# A minibinder against Repressor

The target is Repressor: MFPNAERYNHSTEYANKLVDRIGQTPAWIALRIGVTEKRMRYILAGSRTIKGDTTEILMSYAEQFCLESLAAEAKAAKDRARSKAATPASDV

The starting binder is: MRIGIEMVRRALRDARRVVRRLLASGEGSEQLRLIGESLRRDRRALRSRIRYYERRRRRGEISEEEEERYRRELEELLRIHEEILAELA

In silico complex, binder last:
């Protein structure tokens, strides 16, 4: 575990990992974290190209926090669903 | 939009806590630099967003009351960015 101070990891790989954990479309996620879908897609691509110029695009600290929050919510929902499926009316 | 604002508030509260911890420990100078760069970029984006809503009001796309609500929230976030950046200076 890294300290909270060491947790800002704006890598494209990590951003994609978080989105995979969320399990929702870039459009869905963008709406919830307050960015445009276009920016969300750029974050996942790691760059954008305009008129032949390629600029590296990295998620901000706030964006990372929001993606982590959504991923945690997705995990909690999955855990709730699995728990419910594992013990559906087990006293029947 | 409202959901995004609340998540960003929480993110900034966490950022302030992290920045203060790093400063107190004397560790993580690279992390402090990266966080600072991120906050400066977000500050610029917030200023642009405030101007965007002002333009929408002028075009009649949102009411003066709607613009004021958005502006107040965004200015609060902007102030928090400024406070954290001041701690990093």
């Amino acid at each position: 575990m890294f300290p909270n101070a060491e947790r800002y990891n704006h890598s494209t790989e990590y951003a994609n990992k978080l989105v995979d954990r969320i399990g929702q479309t870039p459009a869905w996620i963008a709406l919830r974290i307050g960015v445009t879908e276009k920016r969300m897609r750029y974050i996942l691509a790691g760059s954008r190209t305009i008129k032949g110029d390629t600029t590296e695009i990295l998620m901000s600290y706030a964006e990372q926090f929001c993606l982590e929050s959504l991923a945690a919510e997705a995990k909690a929902a999955k855990d709730r669903a699995r728990s419910k499926a594992a013990t559906p009316a087990s006293d029947v | 939009m409202r959901i995004g604002i609340e998540m960003v508030r929480r993110a900034l509260r966490d950022a302030r806590r992290v920045v203060r911890r790093l400063l107190a420990s004397g560790e993580g100078s690279e992390q402090l630099r990266l966080i600072g760069e991120s906050l400066r970029r977000d500050r610029r984006a917030l200023r642009s967003r405030i101007r965007y809503y002002e333009r929408r009001r002028r075009r009649g796309e949102i009411s003066e009351e709607e613009e004021e609500r958005y502006r107040r929230e965004l200015e609060e976030l902007l102030r928090i960015h400024e406070e954290i950046l001041a701690e990093l200076a």

Every structure here is predicted, and every effect comes from a model's scoring of the interface, not from measurement.

## The R32 patch and the binder's second helix

The first variant changes the binder by G to W at position 4 and Q to E at position 31, and it is far superior by the score. In the first helix, G4 only grazes target R32, I33 and G34, whereas W4 lays a broad ring against all three. In the second, E31 loses the packing of Q31 and its hydrogen bond to the target Y8 backbone. The added surface at W4 is the likelier benefit, though neither substitution is tested alone. Both enter the parent sequence, the best design so far, against which each new variant is judged.

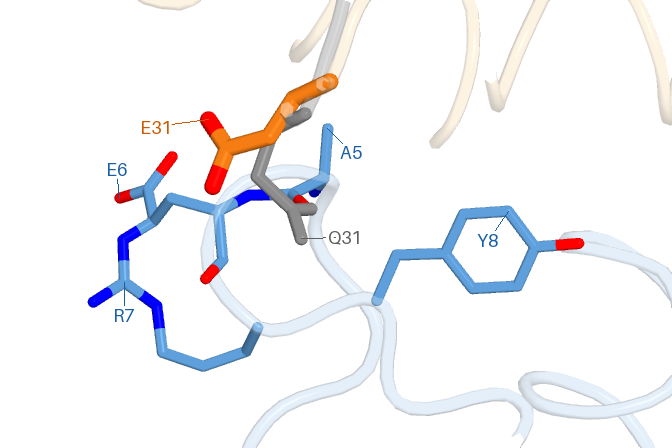
Q to E at position 31 beside target A5, E6, R7 and Y8, with the old side chain gray, the new orange and the target blue. Each close-up shows one of several predicted models, with close polar atoms joined by dashes; a bond that most other predictions lack is treated as absent in the text.

L to V at position 34, with R to S at position 41, is computed to be strongly unfavorable. Valine still meets target Y8, but serine gives up the arginine's packing on target R39 and its salt bridge to E63, plausibly the greater loss.

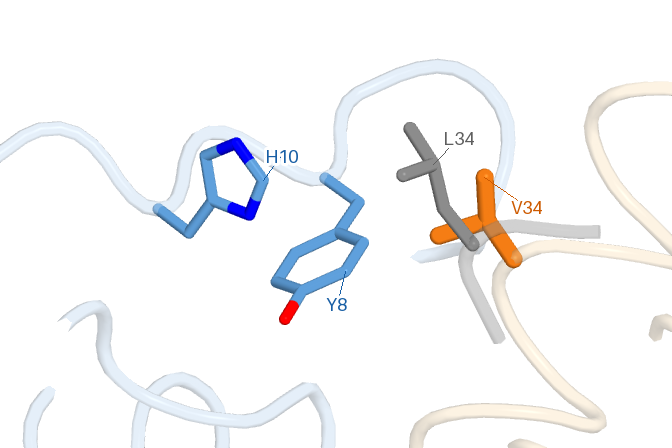
L to V at position 34, with target Y8 and H10.

I to M at position 35 and D to S at position 42 give a markedly inferior score. Methionine keeps the contact with target Y61. Serine loses the aspartate's hydrogen bond to target S60, which may be worth more than the relief from sitting near the like charge of E63.

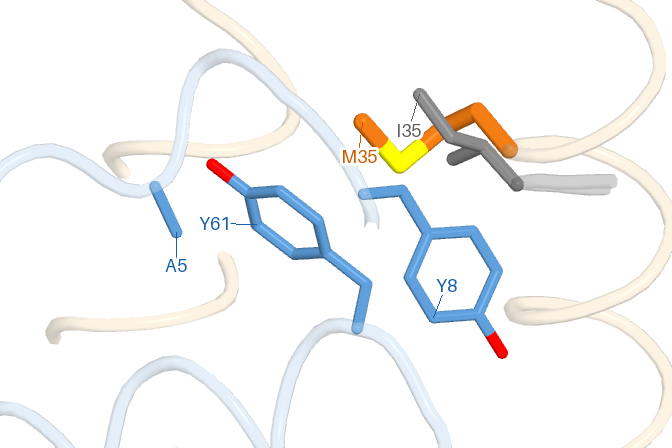
I to M at position 35, with target A5, Y8 and Y61.

## The first helix along F65, C66 and L70

M to E at position 7 plus R to Y at position 49 is computed to be very unfavorable. The model cannot place this variant reliably. In the parent, M7 lies on target C66 and L70, a nonpolar patch likely to suit a carboxylate poorly, and R49 hydrogen-bonds to the target G34 backbone.

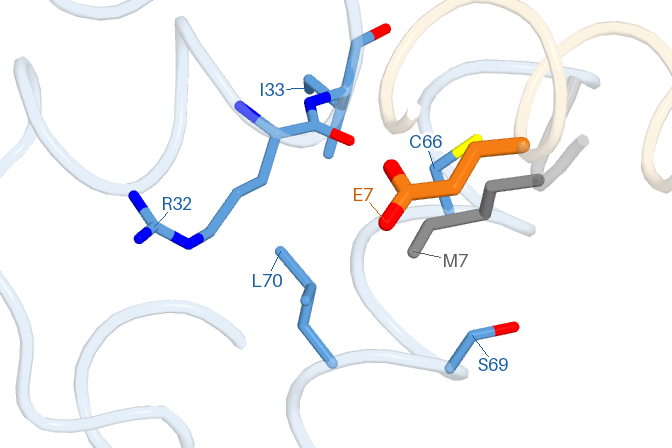
M to E at position 7, overlaid on the parent's pose, with target R32, I33, C66, S69 and L70.

With M to L at position 7 and D to S at position 14, the variant is far superior by the score. Leucine keeps target C66 while letting go of L70. Serine retains the aspartate's hydrogen bond to target Y61 and its packing on F65, perhaps with less cost for shedding water. Elsewhere, binder R21 gains a hydrogen bond to the target E6 backbone, and binder E31 a salt bridge to R7. The credit cannot be divided, and both substitutions join the parent sequence.

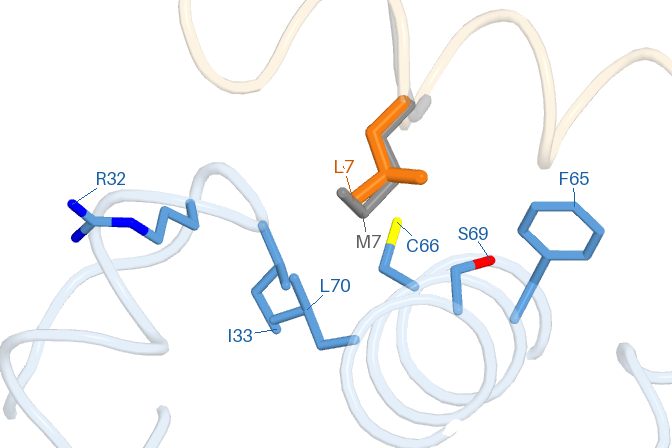
M to L at position 7, with target R32, I33, F65, C66, S69 and L70.

I to Y at position 3 with R to M at position 10 leaves the score essentially unchanged. From the binder's opening loop, tyrosine keeps target R32, adds L70 and hydrogen-bonds to E73, while methionine replaces arginine against F65. Binder W4 loses its packing on R32, possibly cancelling the gains. The parent stays.

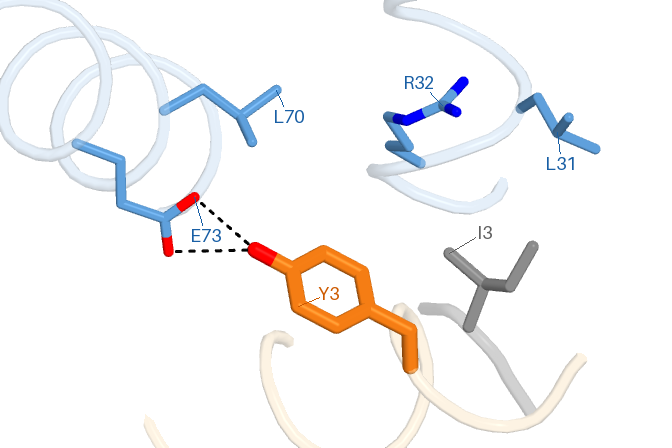
I to Y at position 3, with target L31, R32, L70 and E73.

## Around target R7, Y8 and Y61

E to D at position 31 and R to W at position 41 prove far inferior by the score. The shorter acid keeps the salt bridge to target R7 but loses the packing on R7 and Y8 and the hydrogen bond to the Y8 backbone. Tryptophan still rests on target R39 but has no charge to offer E63.

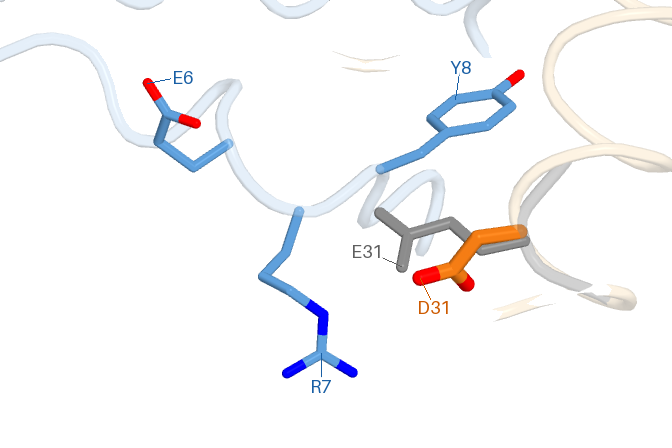
E to D at position 31, with target E6, R7 and Y8.

The computed effect of W to Y at position 4 and S to L at position 14 is sharply unfavorable. No dependable binding mode emerges. Tyrosine offers a smaller ring to the target's R32 patch, and leucine cannot make the serine's hydrogen bond to Y61; either could be responsible.

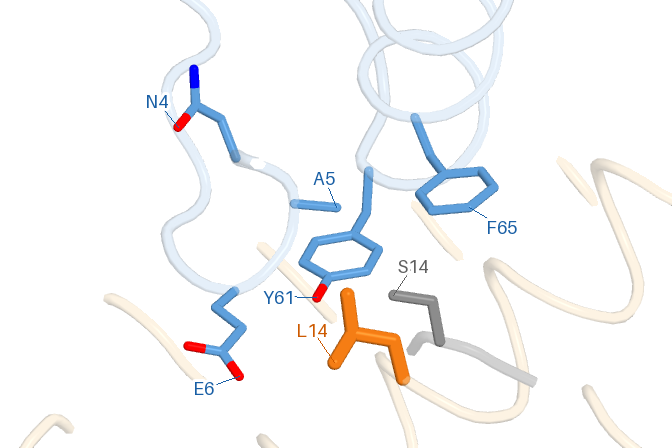
S to L at position 14, with target N4, A5, E6, Y61 and F65.

Pairing E to D at position 31 with L to I at position 34 is also computed to be very unfavorable. Here aspartate holds no lasting contact, and isoleucine keeps target Y8 but loses H10. Both aspartate variants suggest that the glutamate's reach matters as well as its charge.

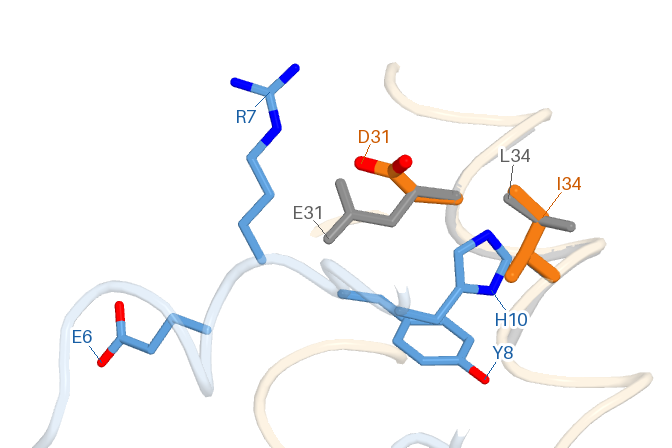
E to D at position 31 and L to I at position 34, with target E6, R7, Y8 and H10.

R to H at position 10 together with E to I at position 31 scores as greatly inferior. The arrangement of the complex becomes uncertain. Histidine lacks the long chain that arginine lays on target F65, and isoleucine can supply neither the charge for R7 nor the hydrogen bond to Y8.

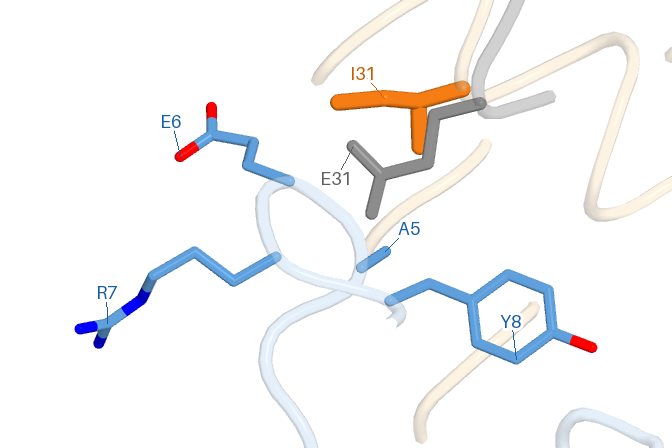
E to I at position 31, with target A5, E6, R7 and Y8.

## The face toward I33, C66 and Y61

V to I at position 8 with A to S at position 15 is computed to be unfavorable. Residue 8 only brushes target I33 and C66 in either form, and residue 15 stays against Y61. The contacts do not explain the decline, though serine's weaker preference for helices might contribute.

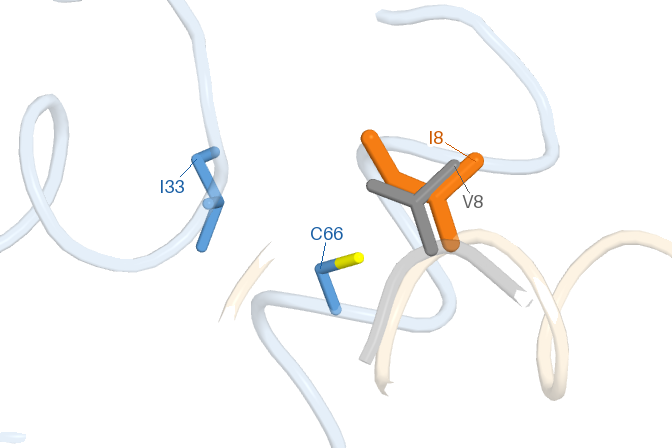
V to I at position 8, with target I33 and C66.

A variant with W to I at position 4 and L to V at position 7 is far inferior by the score. Isoleucine keeps target R32 and G34 but misses I33, valine still touches C66, and binder I3 comes away from R32. The smaller side chains probably fill this surface less completely.

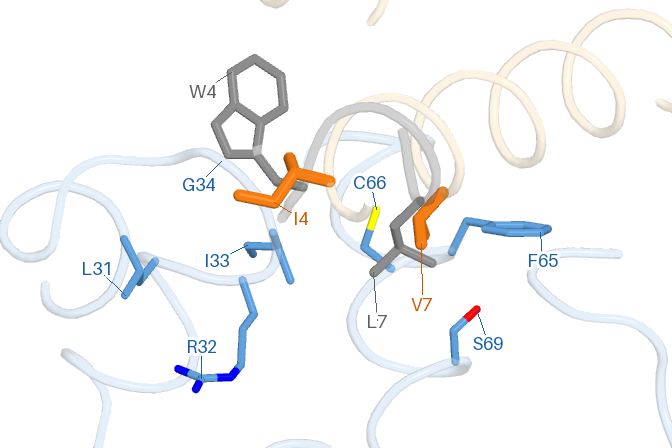
W to I at position 4 and L to V at position 7, with target L31, R32, I33, G34, F65, C66 and S69.

For A to L at position 15 and R to K at position 41, the computed result is strongly unfavorable. Despite its charge, lysine keeps neither the salt bridge to target E63 nor the packing on R39. Leucine still meets target Y61, but binder I35 loses that ring and binder I3 loses R32, hinting that the added bulk disturbs the fit.

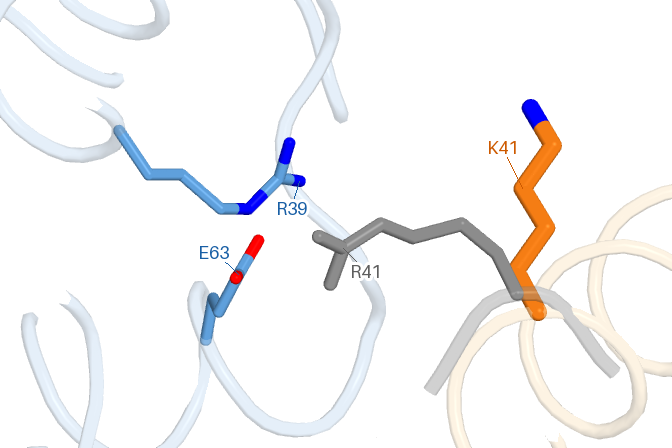
R to K at position 41, with target R39 and E63.

W to F at position 4 alongside S to Y at position 38 makes the score much inferior. The model finds no convincing placement. Phenylalanine shrinks the ring at position 4, and tyrosine may be too large where the parent's S38 nestles against target Y8 and S60 and hydrogen-bonds to the Y61 backbone.

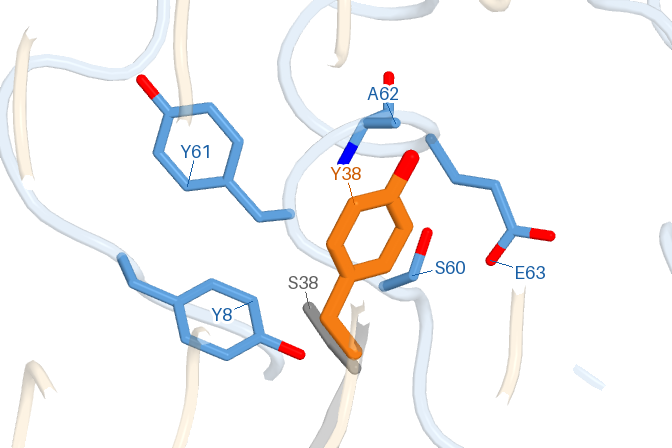
S to Y at position 38, overlaid on the parent's pose, with target Y8, S60, Y61, A62 and E63.

L to S at position 7 and A to G at position 15 are together computed to be highly unfavorable. The docking is left unresolved. Both remove nonpolar surface, facing target C66 and Y61 respectively, and glycine may also loosen the first helix.

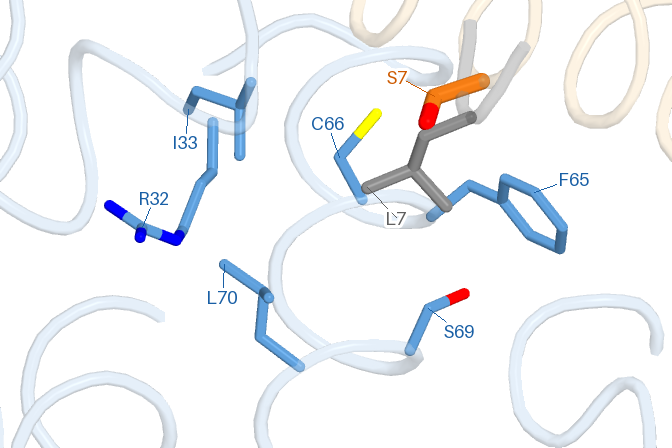
L to S at position 7, with target R32, I33, F65, C66, S69 and L70.

## The Y8 loop and the A62 to F65 surface

I to V at position 3 with L to D at position 34 is about neutral by the score. Valine loses steady contact with target R32, and aspartate keeps Y8 but not H10. Neither lost contact appears essential, and the parent is retained.

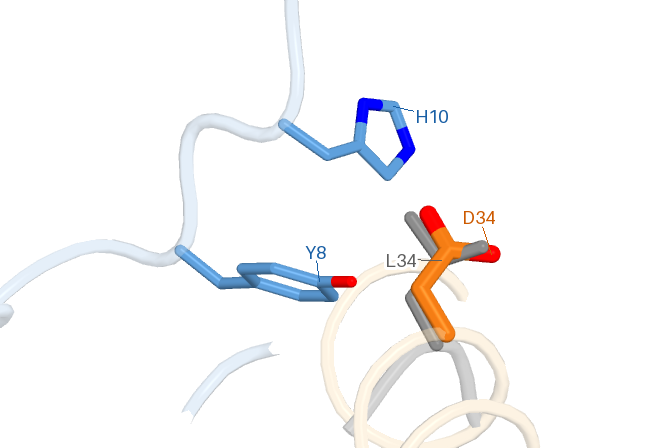
L to D at position 34, with target Y8 and H10.

A to L at position 11, again with L to D at position 34, is far inferior by the score. The model is unsure how the chains meet. Since D34 is tolerated in the previous variant, suspicion falls on leucine, which may not fit where alanine sits against target A62 and F65.

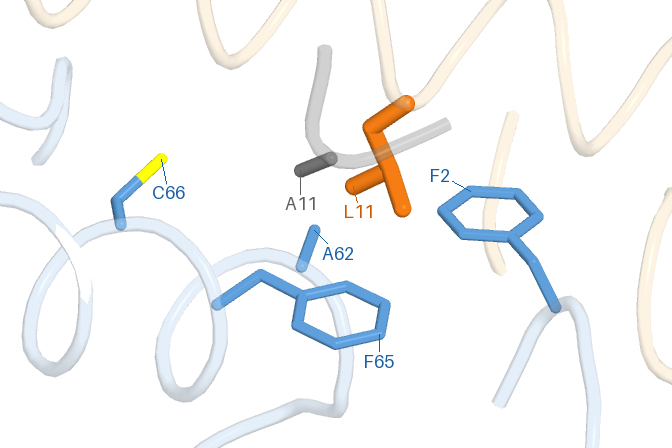
A to L at position 11, with target F2, A62, F65 and C66.

I to S at position 35 combined with R to K at position 41 is computed to be deeply unfavorable. No reliable complex is predicted. Serine removes the nonpolar bulk lying against target Y8 and Y61, and lysine may again be a poor stand-in for arginine at E63.

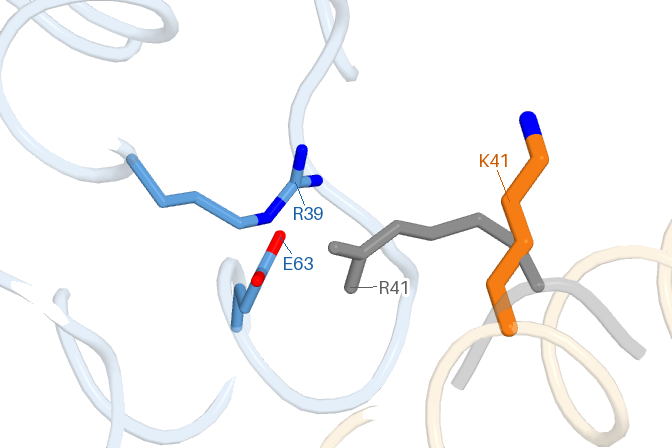
R to K at position 41, with target R39 and E63.

S to L at position 14 and E to I at position 31 yield a far inferior score. The binder's position is again uncertain. Nonpolar side chains cannot reproduce the parent's hydrogen bonds to target Y61 and Y8 or its salt bridge to R7, a likely reason.

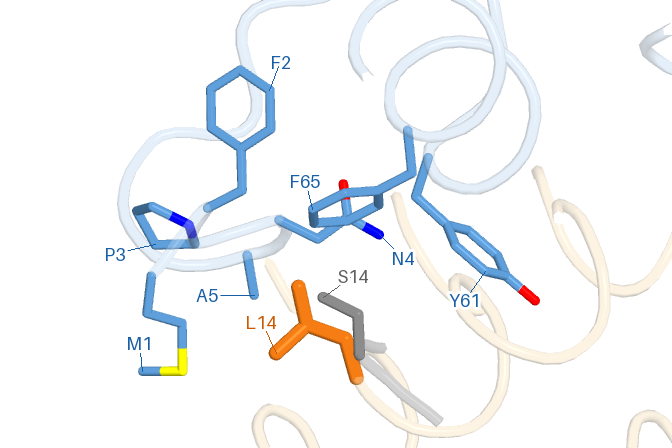
S to L at position 14, with target M1, F2, P3, N4, A5, Y61 and F65.

## What this target wants

The best design carries W4, L7, S14 and E31. It is far superior to the start by the score, and its interface is confidently predicted.

Its sequence is: MRIWIELVRRALRSARRVVRRLLASGEGSEELRLIGESLRRDRRALRSRIRYYERRRRRGEISEEEEERYRRELEELLRIHEEILAELA

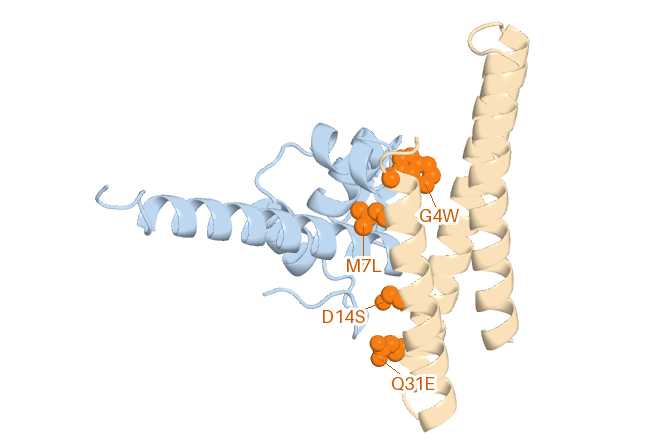
The final complex, target pale blue and binder pale orange, with side chains that differ from the start as orange spheres.

Because substitutions come in pairs, preferences at single positions are inferences. On the binder's first helix, the predictions favor tryptophan at 4 over target R32, I33 and G34, leucine at 7 against C66, alanines at 11 and 15 against A62, F65 and Y61, and a small hydroxyl at 14 for Y61.

On the second helix, they favor glutamate at 31 for target R7 and the Y8 backbone, isoleucine at 35 against Y8 and Y61, serine at 38 by the Y61 backbone, arginine at 41 for E63, and aspartate at 42 for S60.

Binder positions 3, 10 and 34 accept some replacements, though not every variant there holds up. The predictions argue against smaller side chains at 4, charged or polar ones at 7, bulk at 11, 14, 15 or 38, and swapping E31 or R41 even for a residue of the same charge.